# A helical minibinder on an archaeal DJ-1/PfpI domain

The surface covered by this binder was a patch of loops and helices on an archaeal DJ-1/PfpI domain-containing protein, where aromatic and aliphatic side chains lay among polar and charged ones. The binder, a 67-residue miniprotein, met it mainly through its first helix. All structures and binding outcomes described here were computed, not measured.

Target sequence: MRMLIFLPPVDFREESLSTLKLFFDRWGIGYSTTSYTKSECRGKHGASVKPDVHTANVDVHDYDGIVFLDGDGVDTSRLYEFRPLLDLAMVFDNAGKQIWAIGNAVKIVARANIIKGKELSMPKNEETLRLVRLFHGEPSPSSYKISGNLVTISSGPAIESSIDSILSDLNIK

Starting binder: SSEDIFEYQMAVLIRASRLKKRVEKADGEKREEAIELLERIRRKLQNGTDDEEEYEELFEEAEEVIQ

The predicted pose of the binder on its target:
């Protein structure tokens, strides 16, 4: 199993990335990082991460799914309004791949119009609720939700308490 | 290349988002004019426009309005 992790170019949540890497390593899940820069993504607290692949060069067939990582940069850069990123989400969904959205990154999958009729976990705020309802998603109060190929985790801090259950429910050995 | 185009368009998105925060603090009349210019930038991004001159002209006009 191999996952692609999309990093906001600026202000991604470093702790979310570290936690994903830790648990993916423990479960034997391979991963690559991607973003719209060949230089470095900058985390909120100054971390510097060069993406393994520029997002323009992503081949969906190389991966079993994509994770849209959370962070202030999703909101401050309004990544959920960037058409190429929304198209990327649609390409993974059309190929039947896993789609993971963490915290405020749920707005990306909502605007990509791939949440209709699906229950999803999300941050509890009016902007996110409005967007999820606008795109016909169904908010859940749980810390995570699996709806077919869509996996949502309510926030970055919720990754650590949710990811073992998620991977177990997906039958990852 | 597609890398160069998308990287530039992402930079446009980030710049427009930063400018929007400044616009929200501007005078009512200046704010409305700048909002229109930012909306034109957003529409060009949605349509996949990659013409750097078009974006720079709109940004320069918007910056001038809110100075």
């Amino acid at each position: 199993m191999r996952m692609l992790i999309f990093l906001p170019p600026v202000d991604f949540r470093e702790e979310s990335l570290s936690t994903l890497k830790l648990f993916f390593d423990r479960w034997g899940i391979g991963y690559s990082t991607t973003s719209y820069t060949k230089s470095e993504c900058r985390g909120k607290h100054g971390a510097s991460v060069k993406p393994d692949v520029h997002t323009a060069n992503v081949d969906v067939h190389d991966y079993d799914g994509i994770v849209f990582l959370d962070g202030d940069g999703v909101d401050t850069s309004r990544l959920y309004e960037f058409r190429p990123l929304l198209d990327l989400a649609m390409v993974f969904d059309n190929a039947g791949k896993q789609i993971w959205a963490i915290g405020n990154a749920v707005k990306i999958v909502a605007r990509a119009n791939i949440i209709k009729g699906k229950e999803l976990s999300m941050p509890k705020n009016e902007e996110t609720l409005r967007l999820v309802r606008l795109f016909h998603g169904e908010p859940s109060p749980s810390s995570y939700k699996i709806s077919g190929n869509l996996v949502t985790i309510s926030s970055g801090p919720a990754i650590e308490s949710s990811i073992d259950s998620i991977l177990s429910d997906l039958n990852i050995k | 290349s597609s890398e160069d185009i998308f990287e530039y368009q992402m930079a446009v998105l980030i710049r427009a988002s930063r400018l929007k925060k400044r616009v929200e603090k501007a005078d009512g009349e200046k704010r409305e004019e700048a909002i229109e210019l930012l909306e034109r930038i957003r529409r060009k991004l949605q349509n996949g426009t990659d013409d750097e001159e078009e974006y720079e002209e709109l940004f320069e006009e918007a910056e001038e309005v809110i100075q």

Each round made one or more swaps in the parent, the best design up to that point, and compared the variant with it.

## Round 1: S2R

Ser2, at the start of the binder's first helix, only grazed the target's Ala56. After S2R, the binder was predicted to hold the target more tightly than the parent did. Arg2 formed a hydrogen bond to the backbone of Ala56, probably because its long side chain could reach a group that serine could not. The swap was kept.

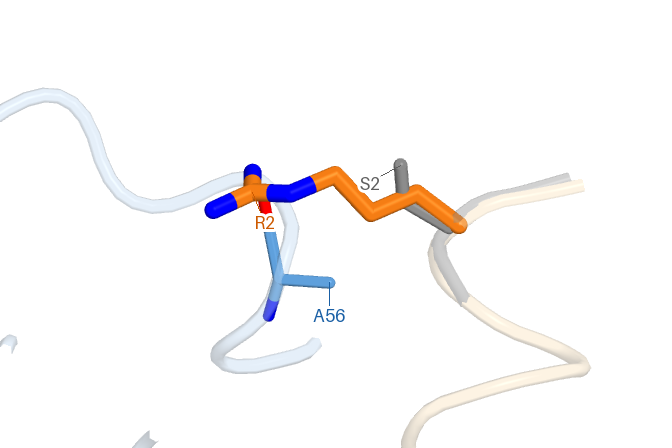
S2R beside Ala56, with the old side chain in gray, the new one in orange and the target's residues in blue. The close-ups each come from a single predicted structure, whose polar contacts are dashed; the text follows the consensus of the predictions, so the two can differ.

## Round 2: D4N/E7D/S17G

In the first helix, Asp4 formed a salt bridge with the target's Lys38, Glu7 hydrogen-bonded to Thr37 and the Lys38 backbone, and Ser17 to the Ser77 backbone. D4N/E7D/S17G was expected to leave affinity about intact, and the parent stayed.

Asn4 held Lys38 through a hydrogen bond, the shorter Asp7 bonded to the target's His54, and Gly17 merely brushed Thr76. The binder's Glu3 lost its salt bridge to Lys38, while its Ile14 reached the target's Val10. Gains may have offset losses.

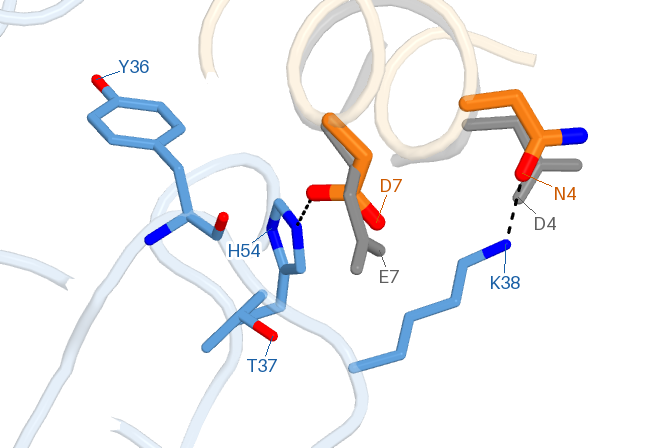
E7D and D4N with the target's Tyr36, Thr37, Lys38 and His54.

## Round 3: Q9Y

Gln9, in the first helix, lay against the target's Phe82. Here Q9Y sharply lowered predicted binding and was discarded. The variant could not be placed reliably on the target, so no contacts explain the loss. One possibility is that a rigid ring was too bulky for the space beside Phe82.

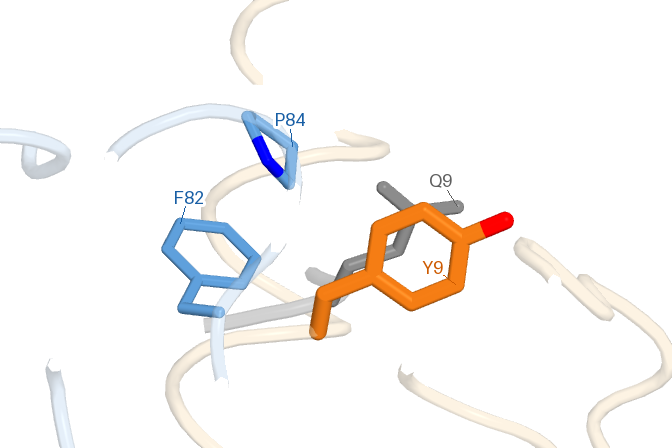
Q9Y with the target's Phe82 and Pro84.

## Round 4: R42M

Arg42, in the second helix, made only glancing contact with the target's Glu81 in this parent. Against the parent, the R42M variant won on predicted affinity and replaced it.

Met42 rested against both Arg78 and Glu81 of the target. Charged residues have hydrocarbon stems, which a long, flexible, neutral side chain can cover. The swap may also have relieved repulsion, since Arg42 had sat near Arg78 in the starting complex.

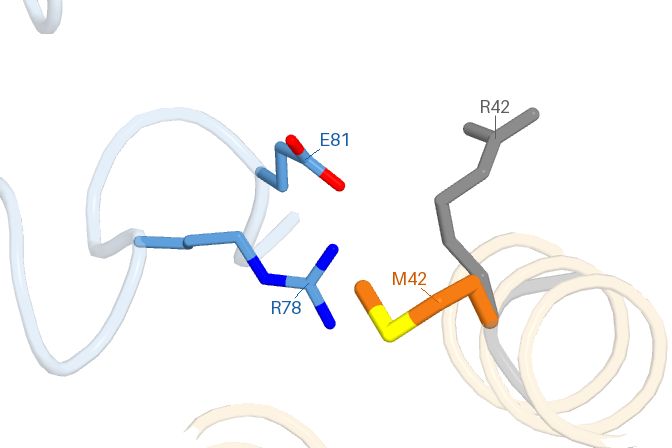
R42M with the target's Arg78 and Glu81.

## Round 5: F6Y/Q9S/L13M

Along the first helix, Phe6 touched the target's Tyr36, Ala56 and Pro84, Gln9 touched Phe82, and Leu13 touched Leu79 and Phe82. In the models, F6Y/Q9S/L13M looked like a major downgrade and was dropped.

Tyr6 and Ser9 kept their predecessors' partners, but Met13 left Leu79 and Phe82 and scarcely reached Ser77. The binder's Ser17 also let go of Ser77, and Met42 of Glu81. Lost hydrophobic contact at position 13 was a plausible cause, though this round could not separate the swaps.

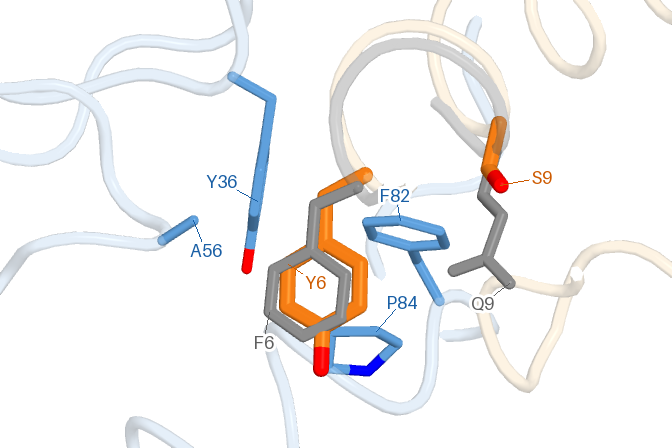
F6Y and Q9S with the target's Tyr36, Ala56, Phe82 and Pro84.

## Round 6: L13M

The swap at Leu13, which lay against the target's Leu79 and Phe82, was next made alone. After L13M, the modelled binder held the target far more loosely than the parent did, and the swap was not kept.

Met13 retained Phe82 but exchanged Leu79 for Glu81, and the binder's Ser17 moved its hydrogen bond from the backbone of Ser77 to that of Thr76. In this setting, branched leucine seemed to seat the helix better than linear methionine.

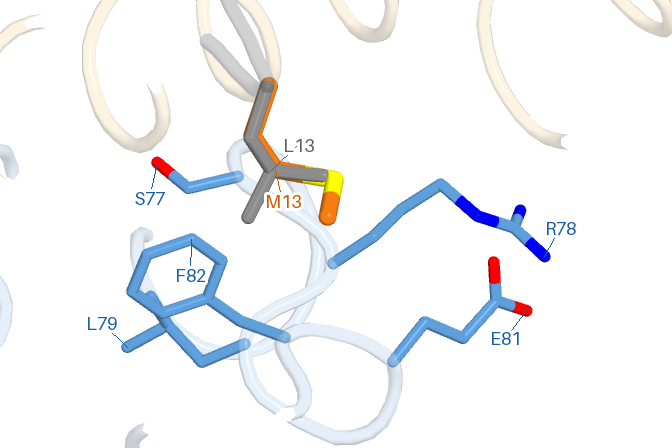
L13M with the target's Ser77, Arg78, Leu79, Glu81 and Phe82.

## Round 7: S17G

Ser17 hydrogen-bonded to the target's Ser77 backbone and to Arg78. S17G was expected to leave affinity essentially unchanged, so the parent stayed.

Gly17 lost these bonds and only skimmed Thr76. Elsewhere, the binder's Ile14 met Val10, Glu39 formed a salt bridge with Arg78, and Gln46 bonded to Glu81. Either these contacts compensated, or the serine's bonds had been worth little more than bonds to water.

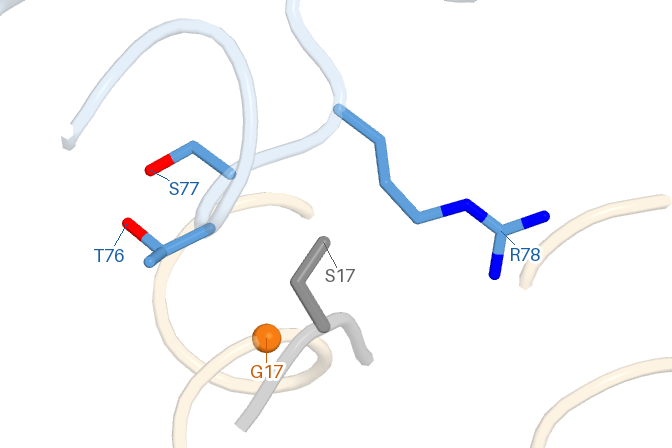
S17G with the target's Thr76, Ser77 and Arg78.

## Round 8: E7M/Q9E/K20R

In the first helix, Glu7 lay along the target's Tyr36, Thr37 and Lys38, hydrogen-bonding to the latter two. Gln9 touched Phe82, and Lys20 sat near the like-charged Arg78. Here E7M/Q9E/K20R greatly lowered predicted binding and was discarded.

No dependable bound arrangement emerged, leaving the cause open. In chemical terms, the swaps removed a hydrogen-bonding side chain, put a charge beside an aromatic ring and kept a positive charge near Arg78.

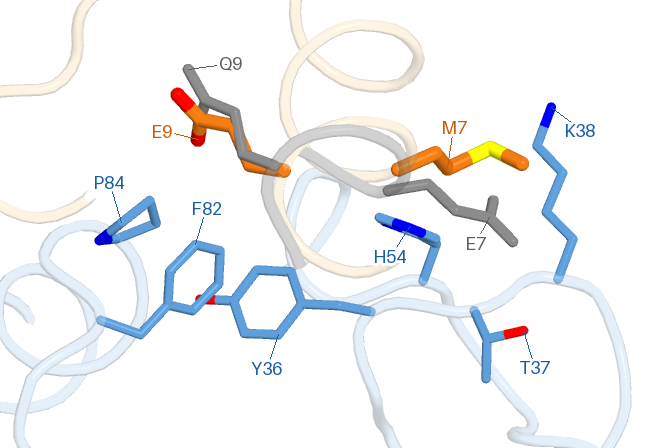
E7M and Q9E with target residues including Thr37, Lys38 and Phe82.

## Round 9: D4L

Asp4 formed a salt bridge with the target's Lys38. Against the parent, the D4L variant lost on predicted affinity and was set aside.

Leu4 found no lasting partner, and the binder's Glu7 no longer nestled against Lys38. Since asparagine had been tolerated here alongside other swaps, the lysine probably needed a polar partner, though not necessarily a charged one.

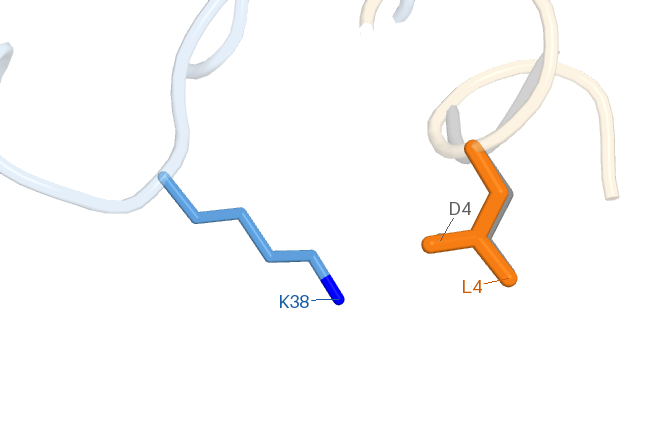
D4L with the target's Lys38.

## Round 10: Y8L/K20Q/Q46W

In the first helix, Tyr8 had no consistent target contact and Lys20 sat near the target's Arg78. In the second, Gln46 hydrogen-bonded through its backbone to Arg83. Computationally, Y8L/K20Q/Q46W looked like an upgrade, and it became the parent.

Leu8 stayed out of contact, while Gln20 replaced a like-charge pairing with a hydrogen bond to Arg78. Trp46 kept the backbone bond and laid its ring against the target's Arg83 and Leu86. The binder's Leu13 also gained Ser77 and Arg78, although Glu7 lost its bond to Thr37. Both reduced repulsion and added buried surface could have helped, and this round did not apportion the credit.

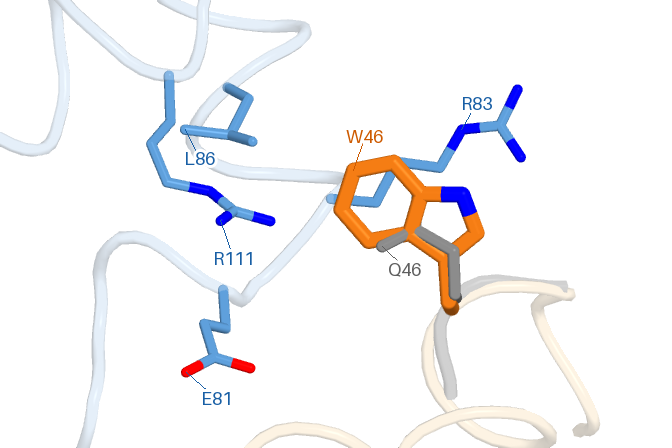
Q46W with the target's Glu81, Arg83, Leu86 and Arg111.

## Round 11: R43Q

Arg43, in the second helix, had no regular partner on the target. After R43Q, the binder was predicted to hold on about as tightly as the parent, which stayed. Gln43 made no steady contact either, as suits a position outside the interface. The binder's Glu7 regained its bond to Thr37, without evident benefit.

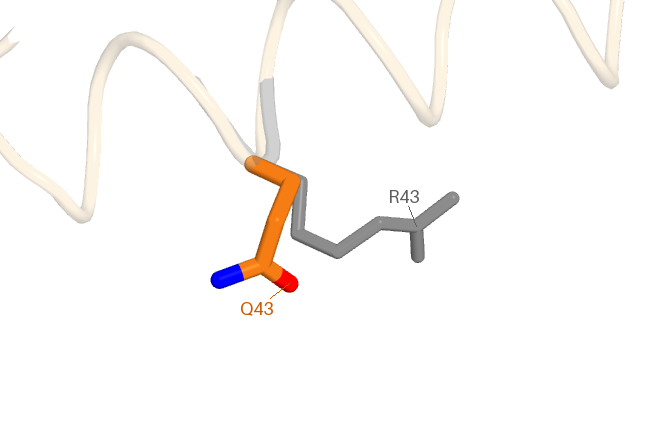
R43Q, with no target residue near enough to be drawn.

## Round 12: F6E/L13M/S17G

Phe6 touched the target's Tyr36, Ala56 and Pro84. Leu13 spanned Ser77, Arg78, Leu79 and Phe82, and Ser17 bonded to the Ser77 backbone. F6E/L13M/S17G was expected to leave affinity roughly intact and was not adopted.

Glu6 kept Tyr36 and Pro84, Met13 kept Arg78 and Phe82, and Gly17 grazed Thr76. The binder's Arg2 lost its bond to Ala56, while Ile14 gained Val10 and Trp46 gained Glu81. Methionine was thus tolerated in this company. Glycine one turn away may have let the helix settle differently, but the parent had also changed since round 6.

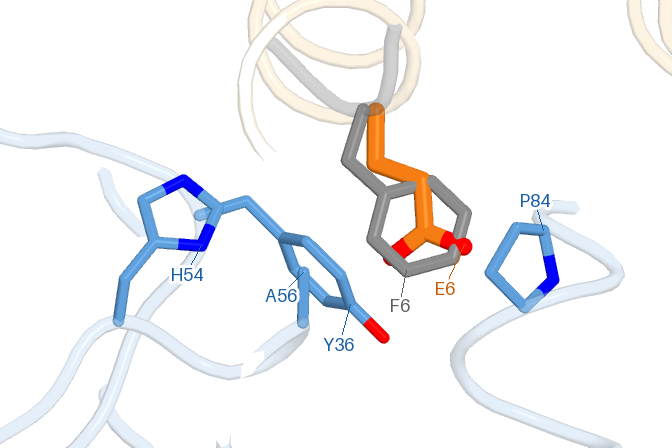
F6E with the target's Tyr36, His54, Ala56 and Pro84.

## Round 13: V12T

Val12, in the first helix, had no persistent contact with the target. Here V12T kept predicted binding steady, and the parent was retained. Thr12 likewise stayed clear of the target, so its hydroxyl presumably had little to gain or disturb.

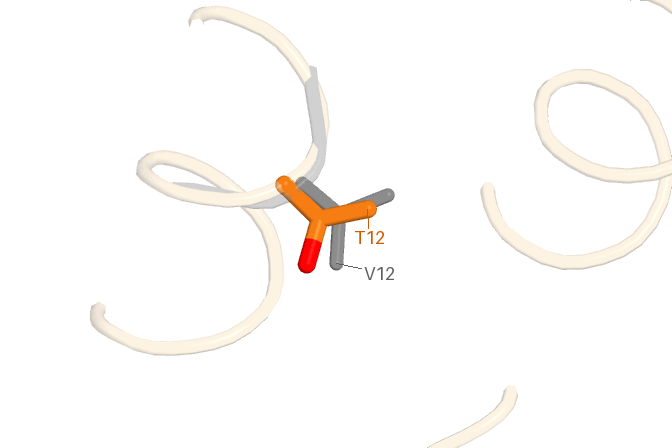
V12T, which lies too far from the target for any of its residues to be drawn.

## Round 14: M42L

Met42 rested against the target's Arg78 and Glu81. Against the parent, the M42L variant lost on predicted affinity and was dropped.

Leu42 held neither residue, and the binder's Leu13 also lost Arg78. Being hydrophobic was apparently not enough. Taken with round 4, this suggested that the site suited methionine's combination of reach and neutrality.

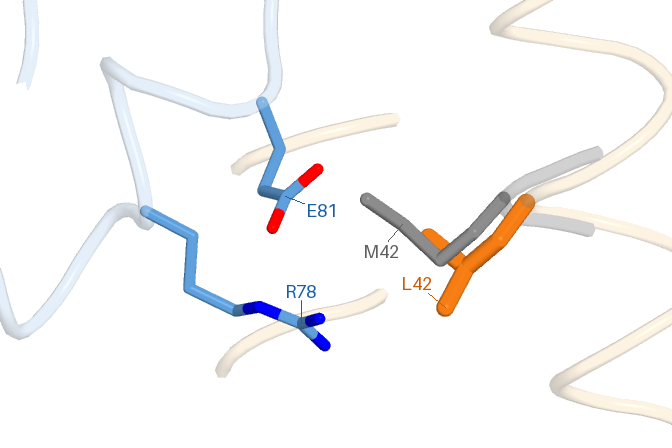
M42L with the target's Arg78 and Glu81.

## Round 15: L13M

Leu13, now touching the target's Ser77, Arg78, Leu79 and Phe82, was swapped alone in the current parent. In the models, L13M looked like a downgrade, though a milder one than in round 6, and leucine stayed.

Met13 again settled on Glu81 and Phe82, and the binder's Ser17 again lost its bond to the Ser77 backbone. Methionine had therefore been tolerated only together with F6E/S17G, where it kept Arg78 and did not drift toward Glu81. That difference in seating may have mattered.

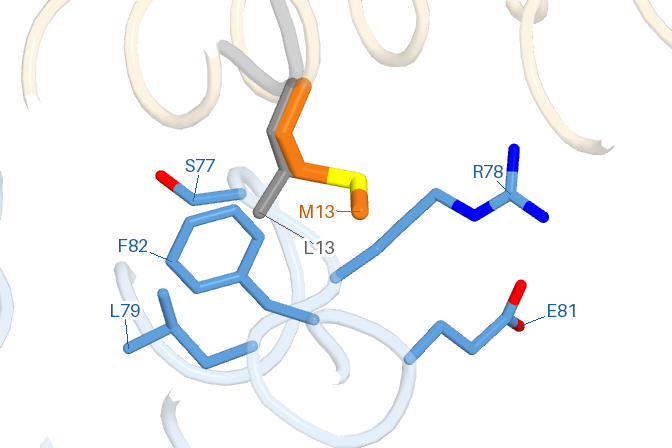
L13M in the current parent, with the target's Ser77, Arg78, Leu79, Glu81 and Phe82.

## Round 16: F6E

Phe6 lay against the target's Tyr36, Ala56 and Pro84. After F6E, the binder was predicted to hold the target about as tightly as the parent did, and the swap was not carried forward.

Glu6 gave up Ala56 but still touched Tyr36 and Pro84. Its methylene groups may have supplied enough contact while the carboxylate remained in water. An aromatic ring appeared unnecessary here.

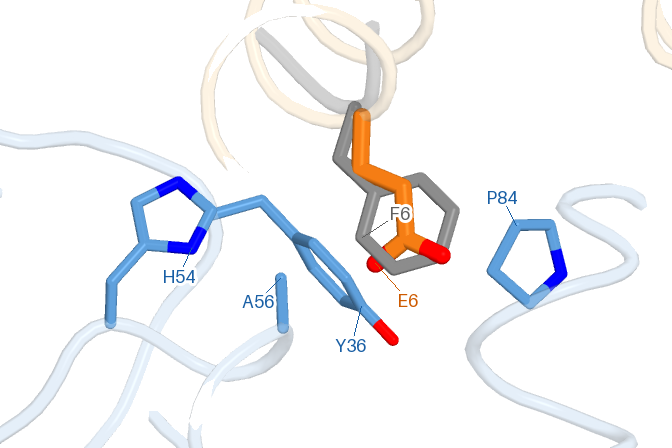
F6E as a single swap, with the target's Tyr36, His54, Ala56 and Pro84.

## Round 17: W46A

Trp46 covered the target's Arg83 and Leu86 and bonded to Arg83 through its backbone. W46A was expected to lower affinity steeply and was discarded.

Ala46 kept no stable contact, not even the backbone bond, and the binder's Leu13 lost Ser77. The broad indole ring probably anchored the second helix. This supported a role for tryptophan in round 10, although it compared the ring with alanine and not with the original glutamine.

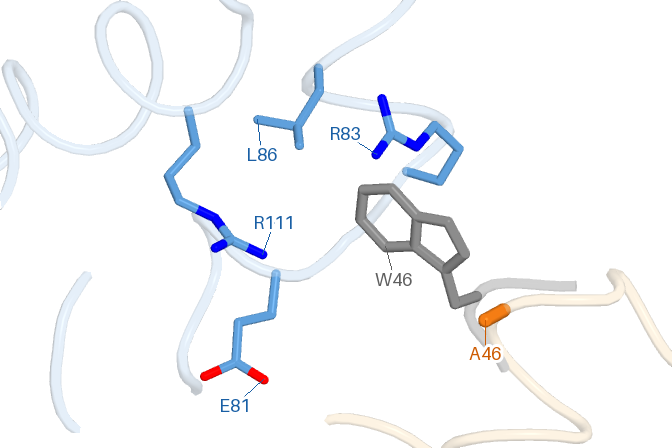
W46A with the target's Glu81, Arg83, Leu86 and Arg111.

## The resulting design

The best design came from round 10 and carried S2R/Y8L/K20Q/R42M/Q46W. It was predicted to bind far better than the starting binder, with a confidently modelled interface.

Final binder: SREDIFELQMAVLIRASRLQKRVEKADGEKREEAIELLERIMRKLWNGTDDEEEYEELFEEAEEVIQ

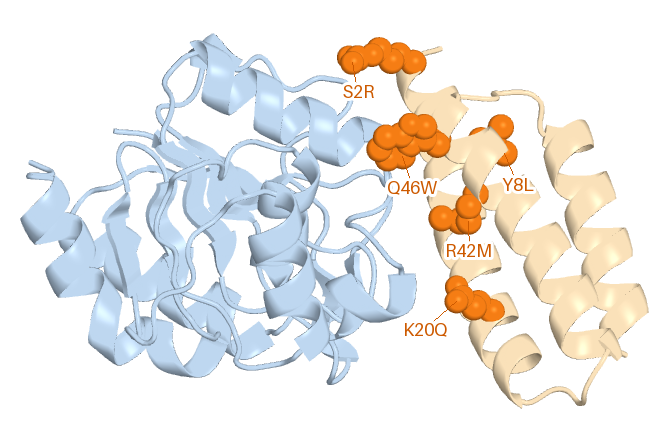
The whole final complex, with the target in pale blue, the binder in pale orange and the side chains that differ from the start as orange spheres.

## What this target wants from a binder

The predictions favored a first helix seated on the target's Leu79 and Phe82, with branched leucine at binder position 13 and glutamine at 9. Met10, never varied, touched the same patch along with Pro9 and Tyr36. On the second helix, they favored a long, neutral methionine at 42 across Arg78 and Glu81, and a broad tryptophan at 46 over Arg83 and Leu86.

At the edges, they favored arginine at 2 to reach the Ala56 backbone and a polar partner for Lys38 at 4, where the binder's Glu3 and Glu7 added further bonds nearby. Neutral glutamine at 20 suited Arg78, though it was never tested alone. Positions 6, 12, 17 and 43 tolerated the single swaps tried.

The predictions argued against tyrosine at 9, leucine at 4 or 42, alanine at 46 and methionine as a lone swap at 13. More tentatively, they discouraged positive charge near the target's Arg78.